The target was the bacterial ribonuclease P protein component.

Target sequence: MKRRFRLRHRSDFERVRRAGKTIPHPLVLFVVAPNSLDTVRIGVVAGRVVGSAVQRNRAKRWLRACLQEFLPALPPGWDVVAFARRPIIEAGFWKTRAAVEESLKRAGLLPVNGKYERRLSE

Starting minibinder sequence: MSEEAEFLKMVAYWVLEQAGYNPEEVMEKFKVELKKNYPDSSKMSATEVMELFLEFVMDYILAQ

Co-folded model of the target and the binder:
């Protein structure tokens, strides 16, 4: 089950800031934090530096698709927000997917040395 | 400053603090680069400036 999360309000930011961490990458910035729920909540952000509205919506769709693919392997109880960086559209979907996987590994939400195979019946 | 611009600044500051940098020092470096690369930056919205700042911060920490 996918739940949307928007890191916009000051109170949400202060909670995430205290308990979470940021994971920089050339194509994305990840922000992760524990929540008190039994689910994972996902948010994606694409600002004007990404490009036109069409390009921003494409970046958001790519990030959501990547996060949805990995969602079954993530532990419950986490908020995950991905910020698209300027070069993401030029990099393309497959480099974006690699960036998302690497960022989740660095966040400790996916195994580091094991290749995660998406063997999902969903 | 708008709520969105303040949020972007807080995210950028957090990224810098977590990477071990003093955010005010990096902000001053950004201001120098902003004037150099965007001489008309006084006409930009606060949100636009903070979006540029976040990108500068990401480049800064990733360049090491």
């Amino acid at each position: 089950m996918k739940r949307r999360f928007r890191l916009r309000h000051r109170s949400d930011f202060e909670r995430v800031r205290r308990a979470g961490k940021t994971i920089p990458h050339p194509l994305v910035l990840f922000v992760v934090a524990p929540n008190s729920l039994d689910t994972v909540r996902i948010g994606v952000v694409a600002g004007r530096v990404v490009g036109s509205a069409v390009q921003r919506n494409r970046a958001k769709r790519w990030l959501r698709a990547c996060l949805q693919e990995f969602l079954p392997a993530l532990p419950p109880g986490w908020d995950v927000v991905a910020f698209a960086r300027r070069p993401i559209i030029e990099a393309g979907f497959w480099k974006t997917r690699a960036a998302v996987e690497e960022s989740l590994k660095r966040a400790g939400l996916l195994p580091v040395n094991g290749k995660y195979e998406r063997r999902l019946s969903e | 400053m708008s709520e969105e611009a303040e949020f972007l600044k807080m995210v950028a500051y957090w990224v810098l603090e977590q990477a071990g940098y003093n955010p005010e020092e990096v902000m001053e470096k950004f201001k120098v680069e902003l004037k150099k690369n965007y001489p008309d930056s006084s006409k930009m919205s606060a949100t636009e400036v903070m979006e540029l700042f976040l990108e500068f911060v990401m480049d800064y920490i990733l360049a090491q």

All structures and binding effects described here were inferred by computation, not measured.

## Mutant 1: Q18F

Q18F replaced Gln18 in the binder's first helix, which lay against target Lys21 and Thr22 and hydrogen-bonded to the threonine's backbone and side chain. The predicted result was far poorer binding. No reliable complex emerged, plausibly because phenylalanine cannot form either hydrogen bond with this target strand.

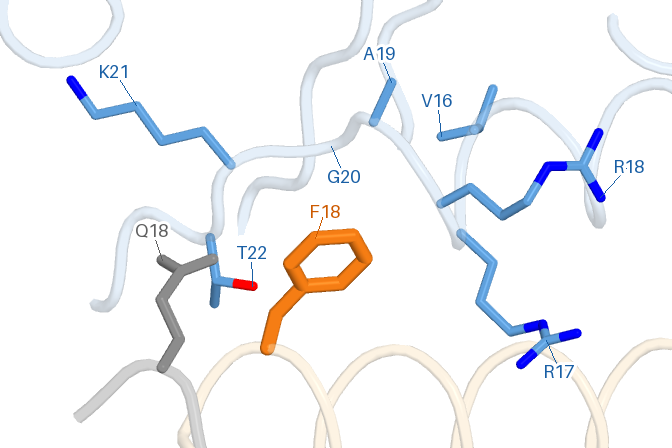
Q18F near target Lys21 and Thr22, with the old side chain gray, the new one orange and target residues blue. Only one of the repeated predictions is pictured each time, with dashes for its possible hydrogen bonds; only those that persist from model to model count as bonds in the text.

## Mutant 2: V15M and E17M

These edits altered the binder's first helix, where Val15 touched target Thr22 and Leu29, and Glu17 formed a salt bridge with target Arg17. The model suggested that the pair lowered affinity. The binder's placement was uncertain; crowding at position 15 or the lost charge could each have contributed.

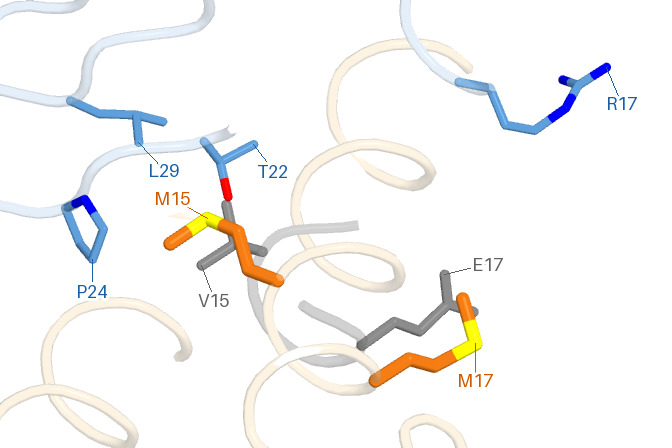
V15M and E17M near target Arg17, Thr22 and Leu29.

## Mutant 3: E55Q

E55Q neutralized Glu55 in the binder's third helix, which contacted the target loop residues Val49, Arg85 and Arg86 and formed a salt bridge with Arg85. This mutant was predicted to be a far weaker binder than the running best. It could not be placed with confidence. Because glutamine nearly matches glutamate in size, the negative charge probably mattered.

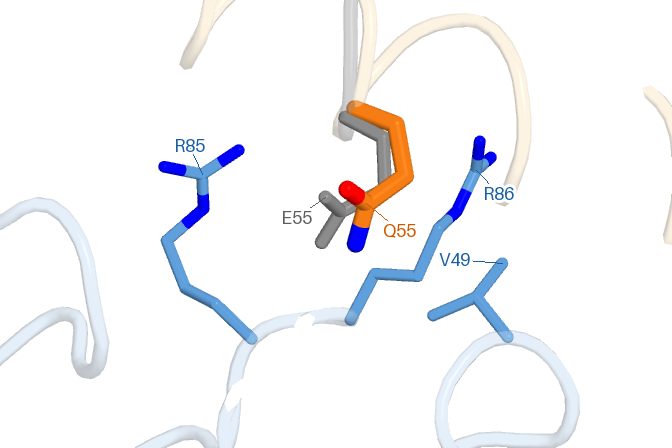
E55Q overlaid on the earlier pose, beside target Val49, Arg85 and Arg86.

## Mutant 4: L52Y and E55W

Aromatic rings replaced binder Leu52, which only grazed target Arg86, and binder Glu55, the partner of target Arg85. With both edits, the binder was a much weaker computed hit than the running best. No dependable pose was found. Charge loss was again a likely cause, although the added bulk may have contributed.

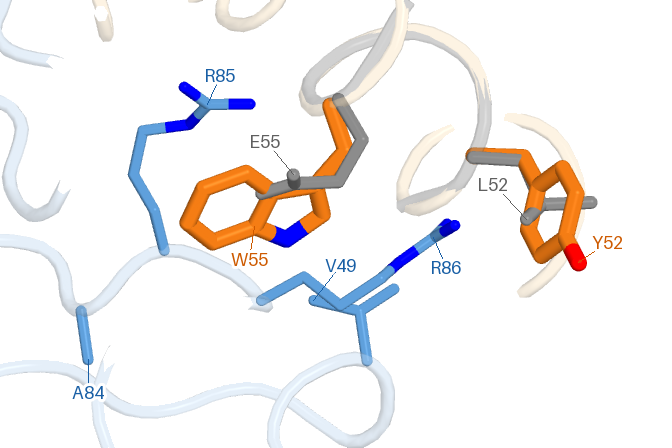
L52Y and E55W overlaid on the earlier pose, near target Val49, Arg85 and Arg86.

## Mutant 5: F7D

F7D changed Phe7 in the binder's first helix, which nestled against target Leu7, Phe13 and Phe83. The mutant was expected to associate far less readily than the running best. Its contacts were unresolved, but a small, charged aspartate would presumably cover this hydrophobic patch poorly and be costly to bury.

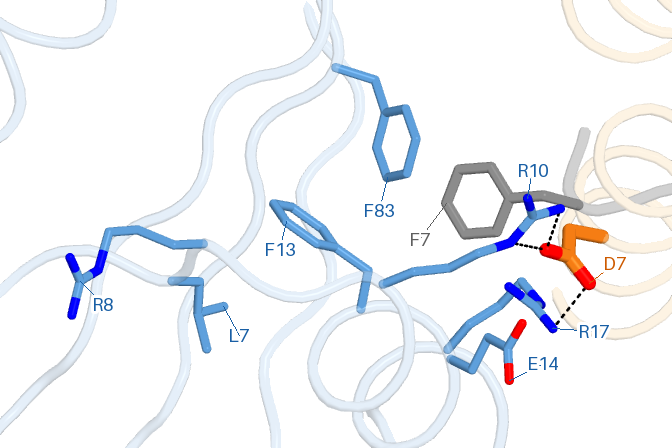
F7D near target Leu7, Phe13 and Phe83.

## Mutant 6: I61F

I61F enlarged Ile61 in the binder's third helix, which rested on target Pro24. The outcome was a large predicted loss of binding. No convincing complex was obtained, perhaps because the rigid ring needed more room than this site offered.

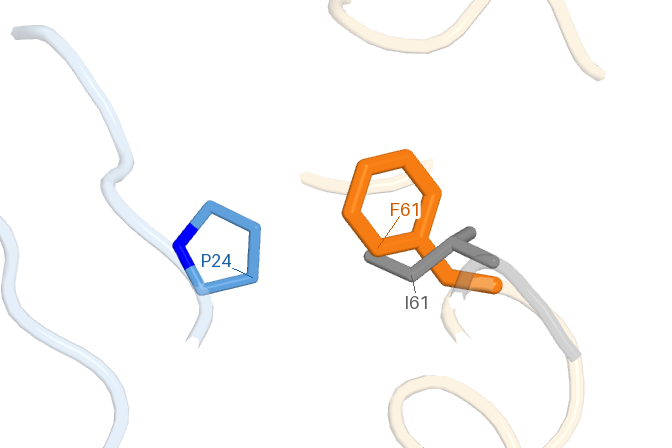
I61F beside target Pro24.

## Mutant 7: E48D

E48D shortened Glu48 in the binder's third helix, which formed a salt bridge with Arg48 in a target loop. The model indicated higher affinity, and this mutant became the running best. Asp48 kept the same bridge, so the contacts did not explain the gain, although a shorter side chain may lose less freedom on binding.

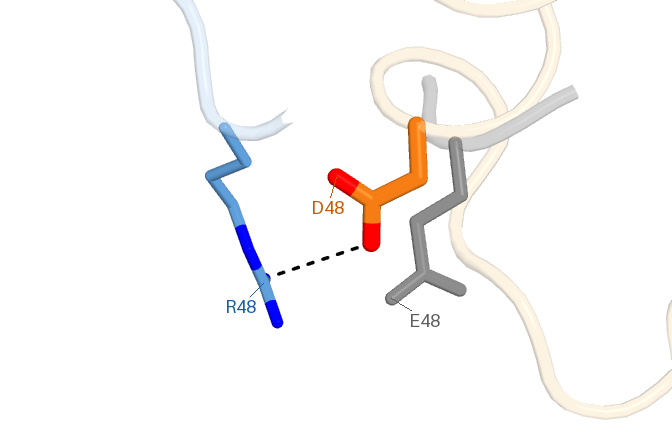
E48D beside target Arg48.

## Mutant 8: E55D

E55D shortened binder Glu55, which in the running best touched target Val49, Arg85 and Arg86, bridging to Arg85 and hydrogen-bonding to the Arg86 backbone. The mutant was modelled as a far weaker binder. Asp55 formed salt bridges with both arginines but lost the backbone bond and the packing against Arg85. Glutamate's reach therefore seemed to matter alongside its charge.

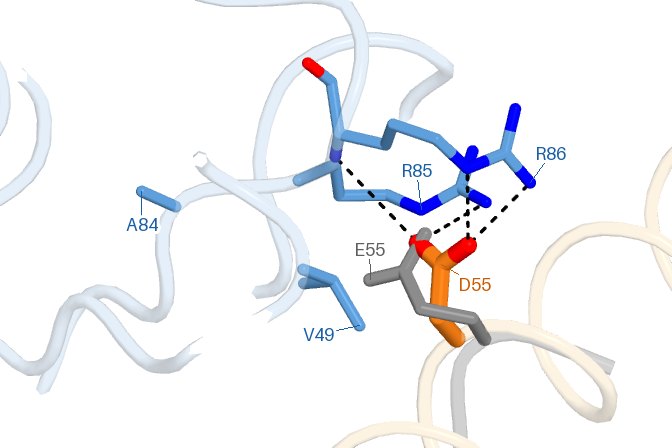
E55D among target Val49, Arg85 and Arg86.

## Mutant 9: M58T

M58T replaced Met58 in the binder's third helix, which contacted target Pro24, Leu29 and Arg85. The resulting binder was a predicted hit comparable to the running best, which stayed unchanged. Thr58 kept only the Arg85 contact. Gains elsewhere, including binder Leu54 meeting target Phe83, may have offset the losses.

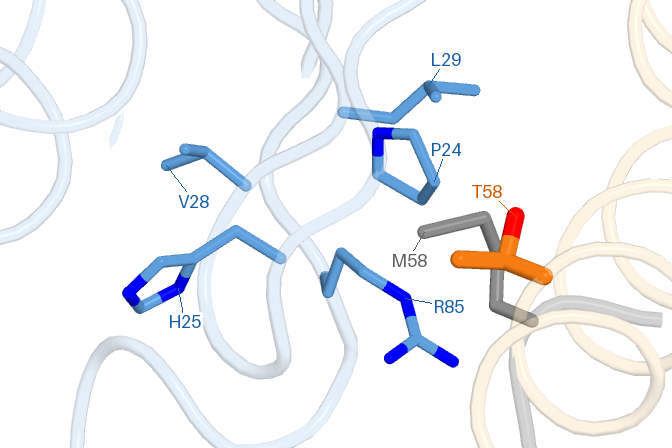
M58T near target Pro24, Leu29 and Arg85.

## Mutant 10: Q18E

Q18E placed a charge at binder Gln18, which hydrogen-bonded to both the backbone and side chain of target Thr22. Association was predicted to be much less favorable than for the running best. Glu18 retained only the side-chain bond, and binder Leu62 lost contact with target His25 and Pro26. The strand probably required glutamine's amide, which can donate hydrogen bonds as well as accept them.

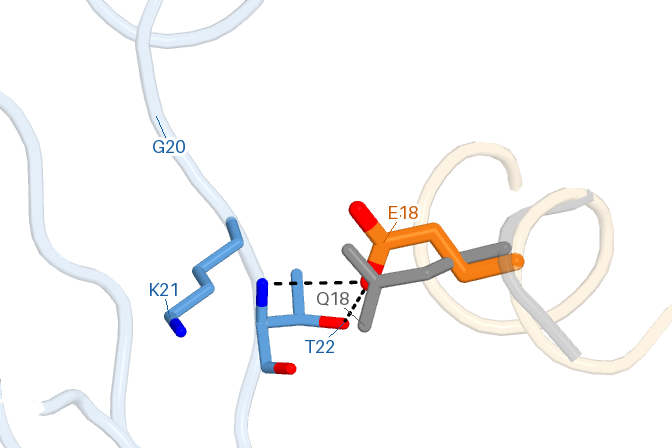
Q18E beside target Gly20, Lys21 and Thr22.

## Mutant 11: Q18T and M58T

Threonines replaced binder Gln18, the partner of target Thr22, and binder Met58, which touched target Pro24, Leu29 and Arg85. Overall, computed binding was far poorer. Thr18 scarcely reached Thr22, and Thr58 touched only Arg85. Since M58T alone had been neutral, the lost hydrogen bonds at position 18 were the likelier cause.

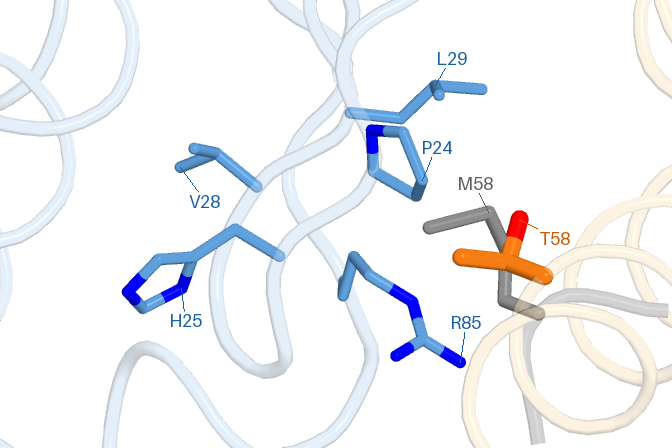
The M58T edit of this pair, near target Pro24, Leu29 and Arg85.

## Mutant 12: M58Q

M58Q introduced an amide where binder Met58 met target Pro24, Leu29 and Arg85. According to the model, affinity fell sharply. Gln58 lost Pro24, kept the other contacts and added a hydrogen bond to Arg85. It may have buried a polar group against Leu29, a cost the shorter threonine avoided.

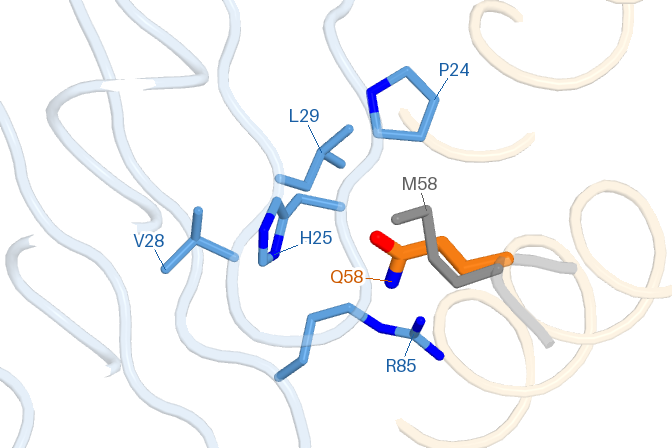
M58Q near target Pro24, Leu29 and Arg85.

## Mutant 13: W14Y and E55L

W14Y replaced Trp14 in the binder's first helix, which spanned target Phe13, Val16, Arg17, Gly20, Lys21, Thr22 and Val31, while E55L removed the acid paired with target Arg85. Relative to the running best, this was predicted to be a much weaker binder. Its pose was unreliable. Earlier edits at position 55 suggested that E55L could account for the decline, leaving the effect of W14Y unknown.

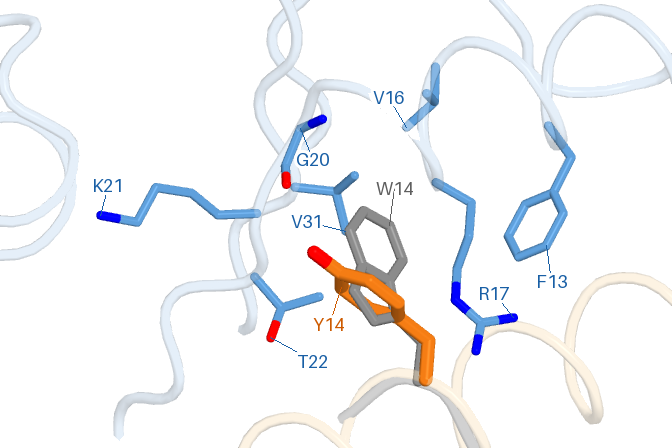
W14Y overlaid on the earlier pose, near target Phe13, Val16, Arg17 and Val31.

## Mutant 14: I61V

I61V trimmed one carbon from binder Ile61, which lay against target Pro24. The edited binder was a stronger predicted hit and became the running best, with E48D retained. Val61 still touched Pro24, so the contacts offered no clear explanation. Together with I61F, the result suggested a preference for a small side chain.

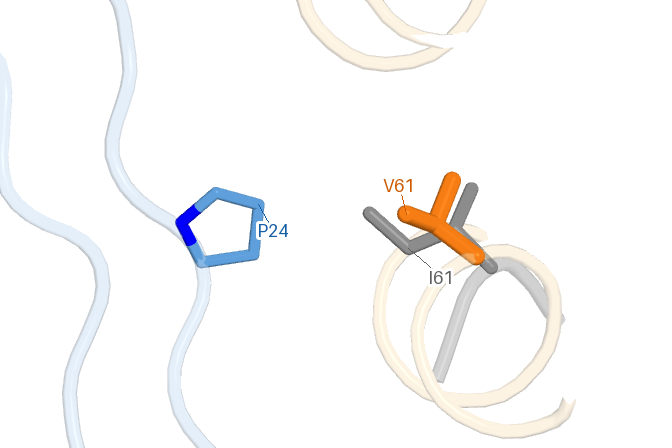
I61V beside target Pro24.

## Mutant 15: Q18N

Q18N shortened binder Gln18 while preserving the amide that bonded to target Thr22. In the model, the mutant associated far less readily than the running best. Asn18 bonded to the threonine's side chain but no longer to its backbone, implying that the amide also needed glutamine's length.

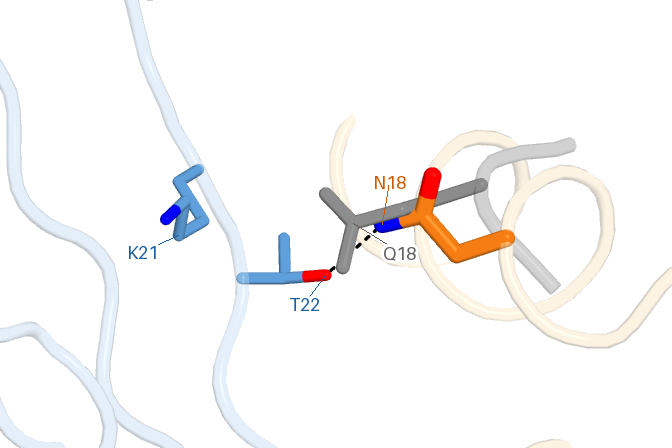
Q18N beside target Lys21 and Thr22.

## Mutant 16: W14K and M58T

W14K removed the binder's broad aromatic contact with target Phe13, Val16, Val31 and their neighbors, and M58T replaced the methionine touching target Pro24, Leu29 and Arg85. The net prediction was improved binding, and both edits entered the running best.

Lys14 lay against target Gly20 and hydrogen-bonded to the Arg17 and Gly20 backbones, while Thr58 touched Arg85. Binder Phe7 and Met10 gained contact with target Val16, and binder Leu8 with target Phe83. Binder Glu17 lost its salt bridge, and Glu51 its bond to the target Val49 backbone. The new bonds and packing may have outweighed these losses. M58T had been neutral before I61V was added, but W14K was never tried alone, so the gain could be assigned only to the pair.

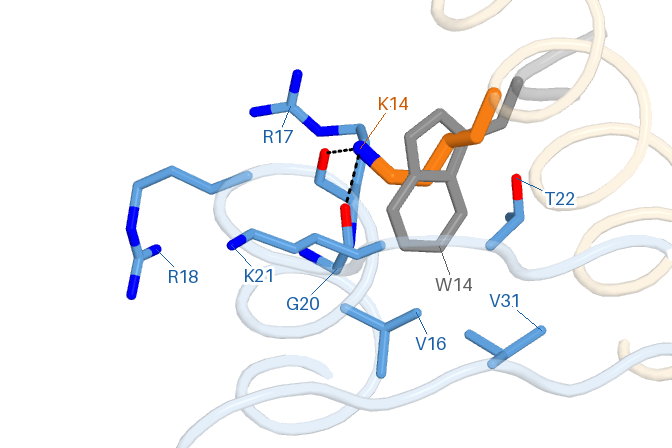
W14K near target Val16, Arg17 and Gly20.

## The final design and the target's preferences

The best design overall carried W14K, E48D, M58T and I61V, and was predicted to bind far better than the start, with a confidently modelled interface.

Final sequence: MSEEAEFLKMVAYKVLEQAGYNPEEVMEKFKVELKKNYPDSSKMSATDVMELFLEFVTDYVLAQ

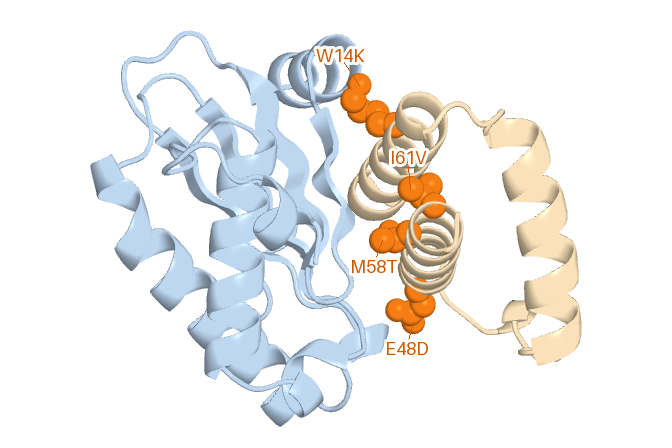
The final complex, with the target pale blue, the binder pale orange and side chains differing from the start as orange spheres.

The predictions favored a binder that covered the target's hydrophobic surface and hydrogen-bonded to the nearby backbone. In the first helix, this meant aromatic Phe7 on target Leu7, Phe13 and Phe83, supported by nonpolar residues at positions 8, 10, 11 and 15, and specifically glutamine at position 18 opposite target Thr22. Lysine at position 14, bonded to the target backbone, was favored in combination with threonine at position 58.

In the third helix, the predictions favored acids of particular lengths, with aspartate at position 48 facing target Arg48 and glutamate at position 55 facing target Arg85 and Arg86, along with a compact valine at position 61. They argued against an acid at position 7, glutamine at 58, a bulky ring at 61, and even conservative replacements of binder Gln18 or Glu55.